# Designing an antibody Fv against PemK

The target is the growth inhibitor PemK from Pseudonocardiales.

Target sequence: MRRGELWRSPSSIRDRVVLLVTSQTLIDQGVTMLYAVEATADDPGPSLLTIPVLVAGQQHWLNIQRGLTRVYRGNLTESYGMAGPAVLEQLDALLRVALDL

Starting Fv, numbered sequentially along each chain: VH: DVQLQESGPSLVKPSQTLSLTCSVTGDPIRSHSLSWIRKFPGNRLEYMGYVRHDGDASYNPSLKSRISITRDTSKNQYYLDLNSVTTEDTATYYCANSRLFYWGQGTLVTVSA VL: DIVLTQSPATLSVTPGNSVSLSCRASQSLYIILHWYQQKSHESPRLLIKYADLLESGIPSRFRGRGRGTRFRLSINSVETEDFGMYFCQQSIKVPLTFGGGTKLEIK

Structure prediction before any mutation:
Amino acid sequence: MRRGELWRSPSSIRDRVVLLVTSQTLIDQGVTMLYAVEATADDPGPSLLTIPVLVAGQQHWLNIQRGLTRVYRGNLTESYGMAGPAVLEQLDALLRVALDL
Amino acid sequence: DVQLQESGPSLVKPSQTLSLTCSVTGDPIRSHSLSWIRKFPGNRLEYMGYVRHDGDASYNPSLKSRISITRDTSKNQYYLDLNSVTTEDTATYYCANSRLFYWGQGTLVTVSA
Amino acid sequence: DIVLTQSPATLSVTPGNSVSLSCRASQSLYIILHWYQQKSHESPRLLIKYADLLESGIPSRFRGRGRGTRFRLSINSVETEDFGMYFCQQSIKVPLTFGGGTKLEIK
């Protein structure tokens, strides 16, 4: 399990895809709550802080403004692998903006 | 590879409706959003608006109720309608992805009597 | 609307020299500013995303910098293919807006 990895995170309401953003150090320490950004299968439009990303070959969009969330490690069911380096570079830049870091 | 291609009349008379099509190849449009932009003589770019994956549209207030952006997912096409045109609407019209990272080739529309 | 002011309006340069173009915003964009090149009879071509992220396939002589309200595009050792129009564009707020452009021309 790595920072920047895309995971299936089902809930009682819907099937979600999330990208893990918790630091690798905390992930390696086995923390049970992880910060993540939801990837949606529908493009929310231009005015949201969003990043195109492929999930198992299918177009999704990371939504930093509305999709920043927490997930339980135990609820993650399937890895879709790492997001590409260009996606991670954009995500890190936009997270710094969104969190004023 | 996704490609965008604008098409429609190159000449429209004042007071008529300008109607353009953006044809999309390489991916279905159902889950995507698309923007329209125009470039006036003199190199001024104006964002016109977008249509979302659910068909909901948002328009530049400068165009008010003159503009309509729609789509047909079965034809993989987006449409721009601009009502009551004047010579000030003469421009090159582009469709682009909602983030403007890739654009069609553009089509010049002249509004003249 | 967010106003983007580009300067200079025209920049004349001898190939091999370096240039820098300015874009100023009427309110903070953080880093949500993009740069485009447009040559005659072509559509805009994305160069730089989010102030400083080079688009794939764009030569490394292009560099973006800036945060907040002040942004610059630099071209190190201008080549003859670089002449044309350059636009900045913000996407933090709808309607999306563009700068008035800088024309880069041969001296």

All structures and binding outcomes here are in silico predictions, not measurements.

## Around the target's Asp42–Pro46 loop

The first trial is heavy S98D. Heavy Ser98, in CDR-H3, hydrogen-bonds to target Asp43 and rests against Gly45 and Pro46. With this swap, the Fv is predicted to be a far looser binder than the parent sequence. Asp98 gives up those contacts and lies against target Pro52 instead. The likely problem is that a carboxylate cannot donate a hydrogen bond to Asp43 as a hydroxyl can, and also repels it.

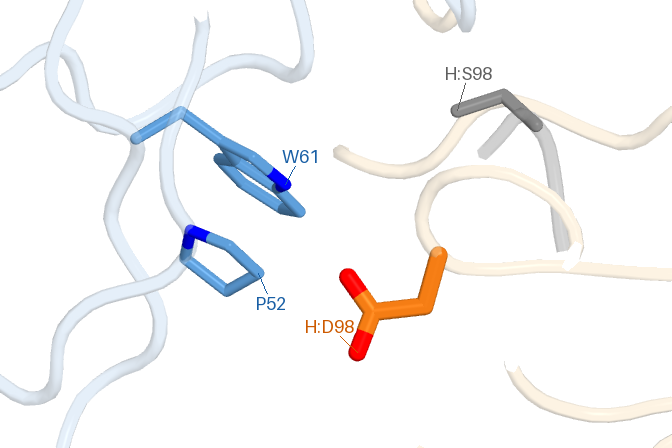
Heavy S98D near target Pro52 and Trp61, with the old binder laid onto the new pose (old side chain gray, new one orange, target residues blue). Throughout, dashed lines are the polar contacts of just the one model drawn; only those that persist from model to model count as bonds in the text.

Next comes heavy Y50W in CDR-H2, where the tyrosine lies against target Pro46. Should this swap be adopted, the model expects the target to be held much more weakly. Trp50 touches both Gly45 and Pro46, so extra contact is no guarantee of improvement. The larger ring may fit this loop awkwardly, though the contacts alone do not explain the drop.

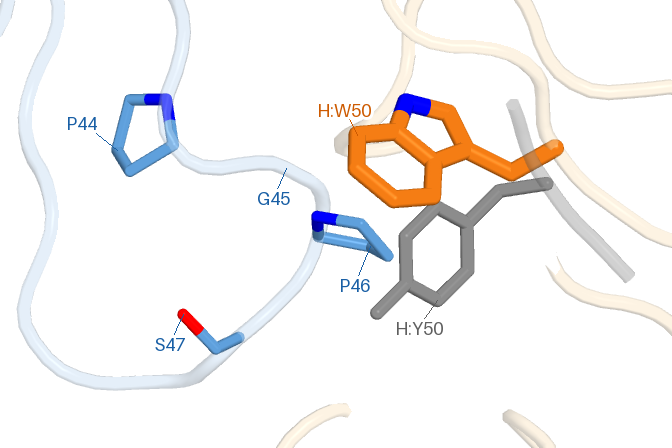
Heavy Y50W beside target Pro44, Gly45, Pro46 and Ser47.

Trial 3 combines heavy Y50R and S98A with light S91N and V94F. Heavy Tyr50 and Ser98 both meet target Pro46, with the serine also bonding to Asp43, while the two CDR-L3 residues only graze the proline. This variant should bind far less tightly than the parent sequence. The model cannot place it with confidence. Losing both the ring and the hydroxyl is a plausible cause, but the four swaps cannot be judged separately.

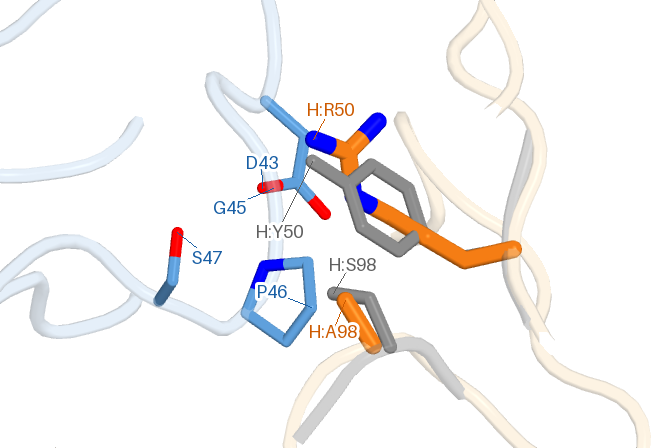
Heavy S98A and Y50R, laid onto the earlier pose, with target Asp43, Gly45, Pro46 and Ser47.

Trial 4 tests light S91Y alone, replacing a serine that just brushes target Pro46. The result is predicted to be about as tight a binder as the parent sequence. Tyr91 settles against Pro46, and heavy Arg99 picks up contact with target Trp61. There seems to be room for a ring, but filling it brings no clear benefit, so the serine stays.

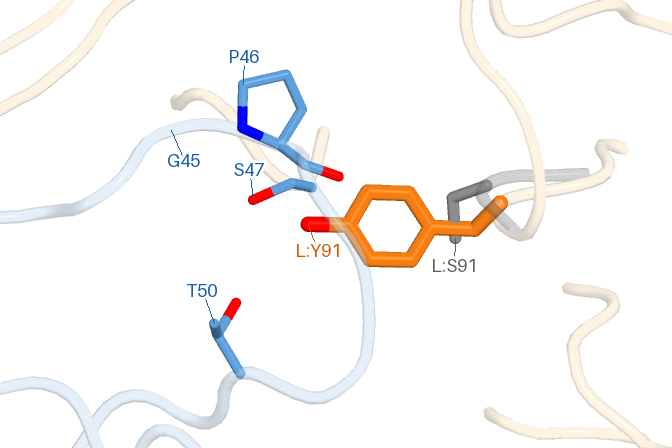
Light S91Y with target Gly45, Pro46, Ser47 and Thr50.

Trial 5 joins heavy Y50I and S98D to light I31V and Y50V. The heavy residues contact the loop as before. On the target's helical surface, light Ile31 meets Ala93 and Val97, and light Tyr50 meets Gln90 and Leu94. With these swaps, the predicted hold on the target is much weaker, and no reliable pose emerges. S98D is damaging by itself, so this says little about the three smaller hydrophobic side chains.

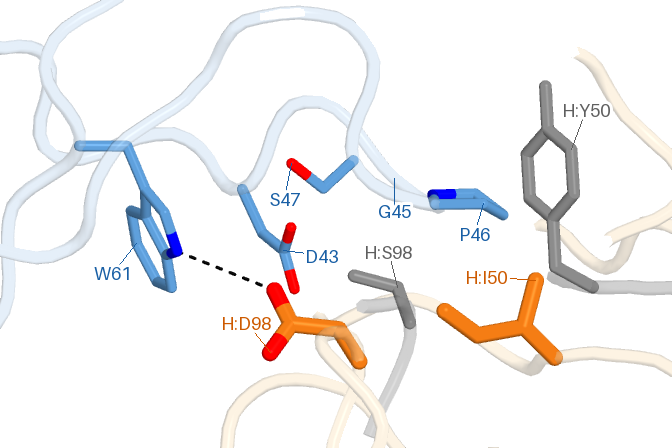
Heavy S98D and Y50I with target Asp43, Gly45, Pro46, Ser47 and Trp61.

Trial 6 is heavy S31E in CDR-H1. The serine sits against target Asp42 and forms a backbone-to-backbone hydrogen bond with Asp43. The variant is expected to bind far less tightly than the parent sequence. Its placement is too uncertain to read contacts from, but a new negative charge beside these aspartates probably repels them.

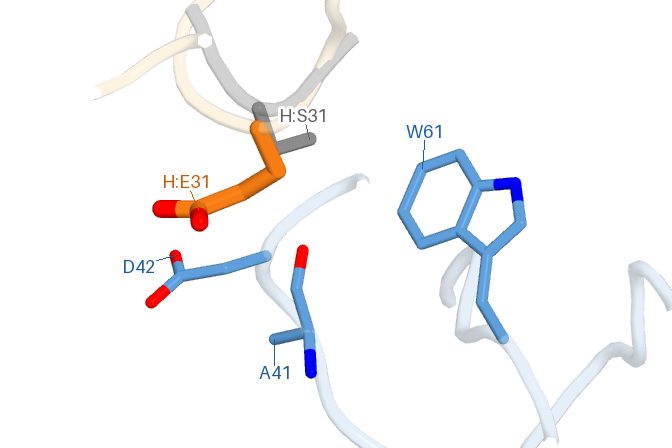
Heavy S31E with target Ala41, Asp42 and Trp61.

Trial 7 brings together heavy S33F and S98N with light Y30D and Y50M. Heavy Ser33 and Ser98 both hydrogen-bond to target Asp43, while light Tyr30 covers Val97 and light Tyr50 touches Gln90 and Leu94. The combination is modelled as a far looser binder, again without a dependable pose. Larger residues may crowd Asp43, and an aspartate is a poor partner for Val97, but neither effect is isolated. The starting design is still the parent sequence.

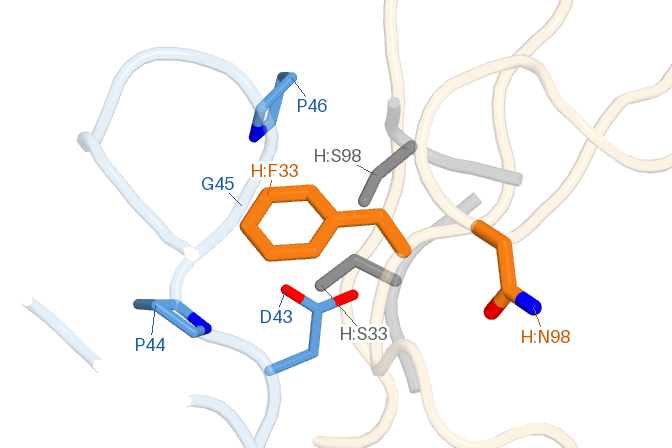
Heavy S33F and S98N, laid onto the earlier pose, with target Asp43, Pro44, Gly45 and Pro46.

## The helical surface and the acidic loop

Trial 8 is light L53F in CDR-L2, where the leucine lies against target Glu89 and Gln90. Should it be adopted, the target is predicted to be held more tightly. Phe53 keeps those contacts and extends to Ala93. A broad, flat ring probably covers more of the helix, including the alanine's methyl group. This variant becomes the parent sequence.

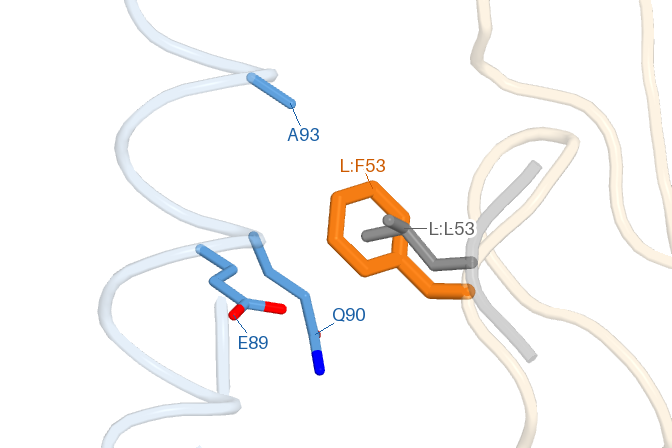
Light L53F with target Glu89, Gln90 and Ala93.

Trial 9 makes heavy S31N, S33K and H53Q along with light Y30L. Heavy Ser31 and His53 touch target Asp42, both serines hydrogen-bond with Asp43, and light Tyr30 rests on Val97. By the model's estimate, this variant should bind much less tightly than the parent sequence. No convincing pose is found. Lysine might seem a natural partner for Asp43, but it may be too long for Ser33's close-fitting spot, and the other swaps could matter as much.

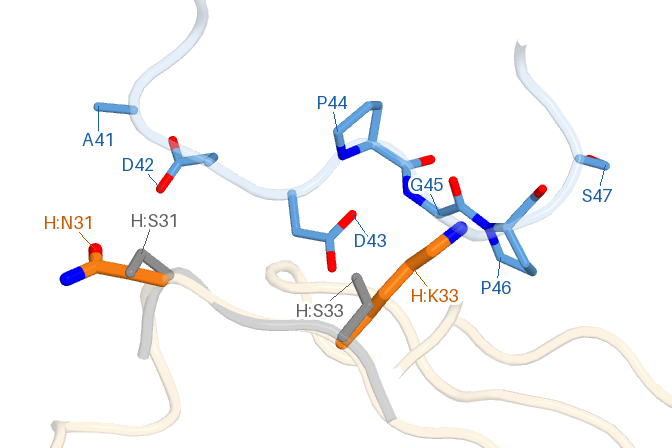
Heavy S33K and S31N, laid onto the earlier pose, with the target loop from Ala41 to Ser47.

Trial 10 changes only the heavy chain, with S31Y, R52K, S98P and R99N. The serines contact the loop as before, and Arg52 hydrogen-bonds to the backbone of target Pro44. Arg99 forms a salt bridge with target Asp43, bonds to Thr50 and touches Pro52. The resulting Fv is a far looser binder in the prediction, with no trustworthy placement. Removing both the hydroxyl and the positive charge that serve Asp43 could explain this, and proline may also distort CDR-H3.

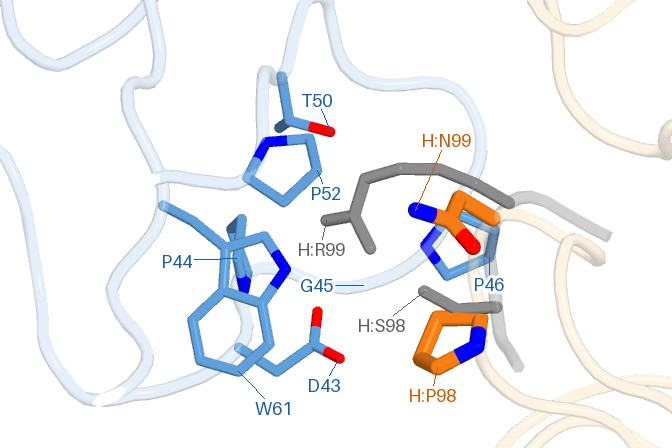
Heavy R99N and S98P with target Asp43, Pro44, Gly45, Pro46, Thr50, Pro52 and Trp61.

Trial 11 is light F53H, replacing the ring that spans target Glu89, Gln90 and Ala93. With histidine here, the target is expected to be held more weakly. His53 gains a hydrogen bond to Glu89 and still touches Gln90, but no longer reaches Ala93. Since leucine also misses Ala93 and trails phenylalanine, nonpolar coverage looks more valuable here than an added hydrogen bond. Phe53 stays.

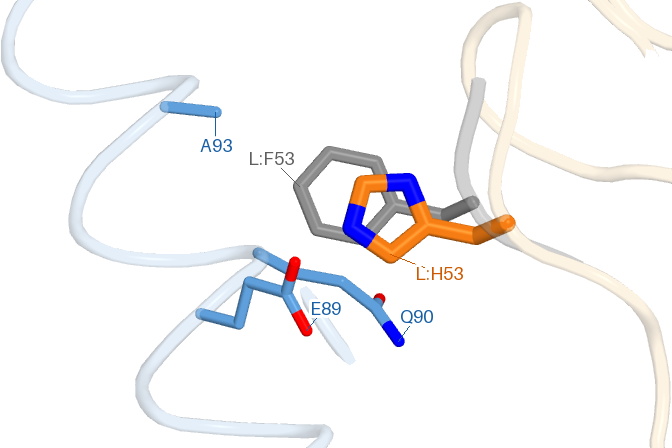
Light F53H with target Glu89, Gln90 and Ala93.

Trial 12 combines heavy S31R, R99K and F101E with light L96F. Heavy Ser31 contacts target Asp42 and Asp43, and heavy Arg99 engages Asp43, Thr50 and Pro52. Heavy Phe101 has no consistent target contact, and light Leu96 only skims Pro46. The variant is predicted to bind more tightly than the parent sequence.

Heavy Arg31 keeps the backbone bond to Asp43, adds a salt bridge with Asp42 and reaches Ala41. Heavy Lys99 gives up the Asp43 salt bridge and Pro52, but bonds to Thr50 and the Leu48 backbone. Light Phe96 presses against Pro46, while heavy Glu101 merely grazes Pro52. Elsewhere, heavy Tyr50 gains a hydrogen bond to target Ser47, and heavy Ser98 loses touch with Gly45. Charge pairing at Asp42 and better cover of Pro46 are plausible contributors, though no single swap can take the credit. All four carry forward into the new parent sequence.

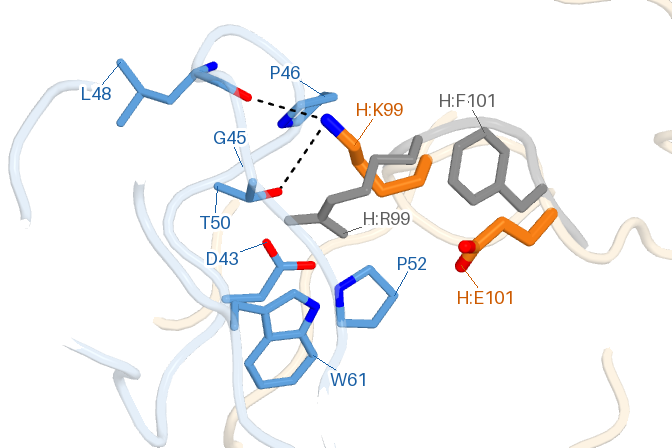
Heavy R99K and F101E with target Asp43, Gly45, Pro46, Leu48, Thr50, Pro52 and Trp61.

## CDR-H2 and CDR-H3

Trial 13 tests heavy R52K alone, where the arginine hydrogen-bonds to the backbone of target Pro44. The outcome is a looser predicted binder than the parent sequence. Lys52 touches Pro44 without making that bond. Heavy Tyr50 also loses its bond to Ser47, and light Ile32 shifts from target Leu49 to Leu48, while heavy Ser98 regains Gly45 and heavy Lys99 bonds to the Thr50 backbone. The charge is unchanged, so arginine's reach and hydrogen-bonding geometry are probably what count.

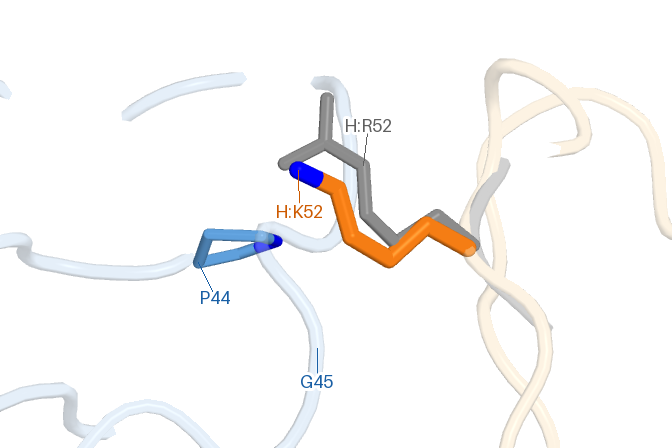
Heavy R52K with target Pro44 and Gly45.

Trial 14 is heavy D56E, at a position with no persistent target contact. Should it be adopted, the modelled hold on the target is about the same. Glu56 finds no steady partner either, as one might expect of a conservative swap away from the interface. The parent sequence keeps Asp56.

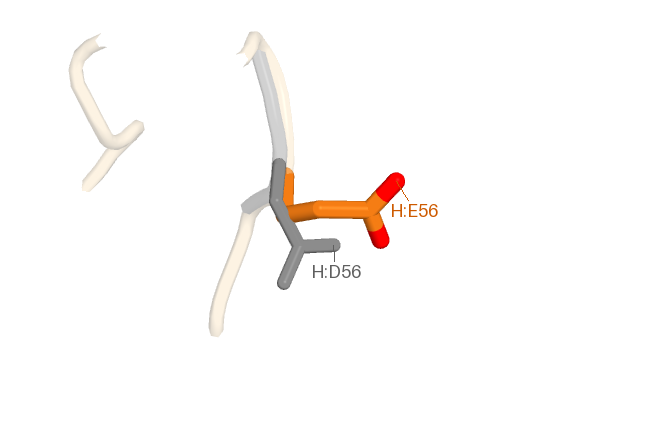
Heavy D56E, with no target residue close enough to draw.

Trial 15 is heavy S98R, replacing the serine that bonds to target Asp43 and touches Pro46. This variant is expected to bind far less tightly than the parent sequence, and the model settles on no clear pose. Arginine complements Asp43 in charge but probably does not fit. Since aspartate also fares badly, the site seems to call for a small, neutral hydrogen-bond donor.

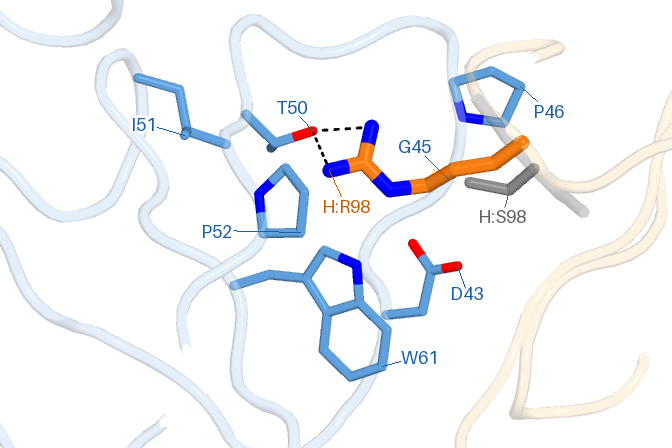
Heavy S98R with target Asp43, Gly45, Pro46, Thr50, Ile51, Pro52 and Trp61.

## CDR-L2 and CDR-H1

Trial 16 is light Y50N. In the current parent sequence, this tyrosine hydrogen-bonds to the backbone of target Thr50 and rests on Leu94. The swap yields a looser binder, according to the model. Asn50 makes only glancing contact with Gln90 and Leu94. Heavy Tyr50 loses its Ser47 bond, while heavy Ser98 picks up Gly45 and heavy Lys99 bonds to the Thr50 backbone. Asparagine is probably too short and polar to cover the leucine and reach that backbone, so the tyrosine stays.

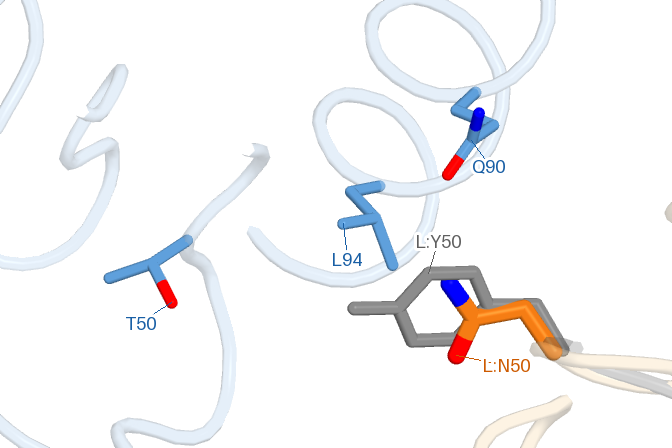
Light Y50N with target Thr50, Gln90 and Leu94.

Trial 17 is heavy R31W. The arginine touches target Ala41, forms a salt bridge with Asp42 and bonds backbone to backbone with Asp43. With tryptophan in its place, the target is predicted to be held much more weakly. Trp31 keeps the backbone bond and still touches Asp42, but the salt bridge and the Ala41 contact are gone. Heavy Arg52 also ends up near the like-charged target Arg66. Together with the glutamate result, this suggests that positive charge suits the position and bulk is no substitute.

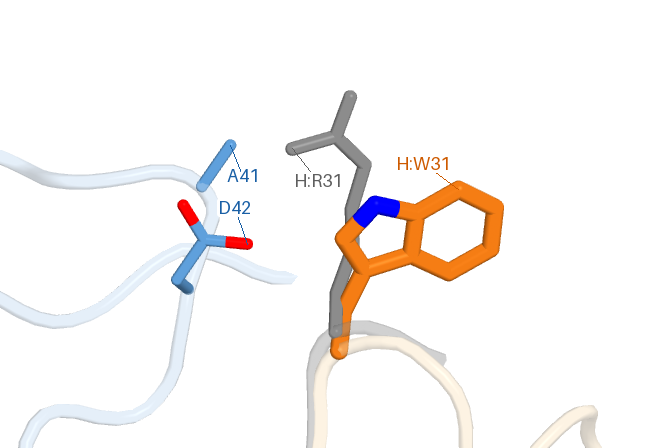
Heavy R31W with target Ala41 and Asp42.

## The whole interface

The best design is the trial 12 variant, carrying heavy S31R, R99K and F101E with light L53F and L96F. It is predicted to bind far better than the starting Fv, with moderate confidence in the modelled interface.

Final sequence: VH: DVQLQESGPSLVKPSQTLSLTCSVTGDPIRRHSLSWIRKFPGNRLEYMGYVRHDGDASYNPSLKSRISITRDTSKNQYYLDLNSVTTEDTATYYCANSKLEYWGQGTLVTVSA VL: DIVLTQSPATLSVTPGNSVSLSCRASQSLYIILHWYQQKSHESPRLLIKYADFLESGIPSRFRGRGRGTRFRLSINSVETEDFGMYFCQQSIKVPFTFGGGTKLEIK

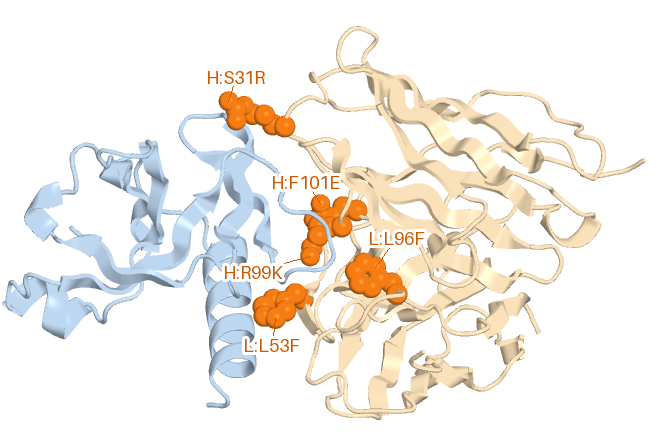
The final complex, with the target pale blue, the binder pale orange and the side chains that differ from the start as orange spheres.

At the target's acidic loop, the predictions favor arginine at heavy 31 for Asp42, serines at heavy 33 and 98 for Asp43, and arginine at heavy 52 for the Pro44 backbone. Heavy Tyr50 and light Phe96 cover Pro46, and heavy Lys99 bonds to Leu48 and Thr50, although Phe96 and Lys99 are supported only as part of a group.

On the helical surface, they favor aromatic and nonpolar cover: light Phe53 reaching Ala93, and light Tyr50 resting on Leu94 while bonding to the Thr50 backbone. Light Tyr30 and Ile31 cover Val97, though neither is tested alone.

They disfavor acidic residues at heavy 31 or 98, arginine at heavy 98, tryptophan at heavy 31 or 50, lysine at heavy 52, and smaller polar replacements for the rings at light 50 and 53.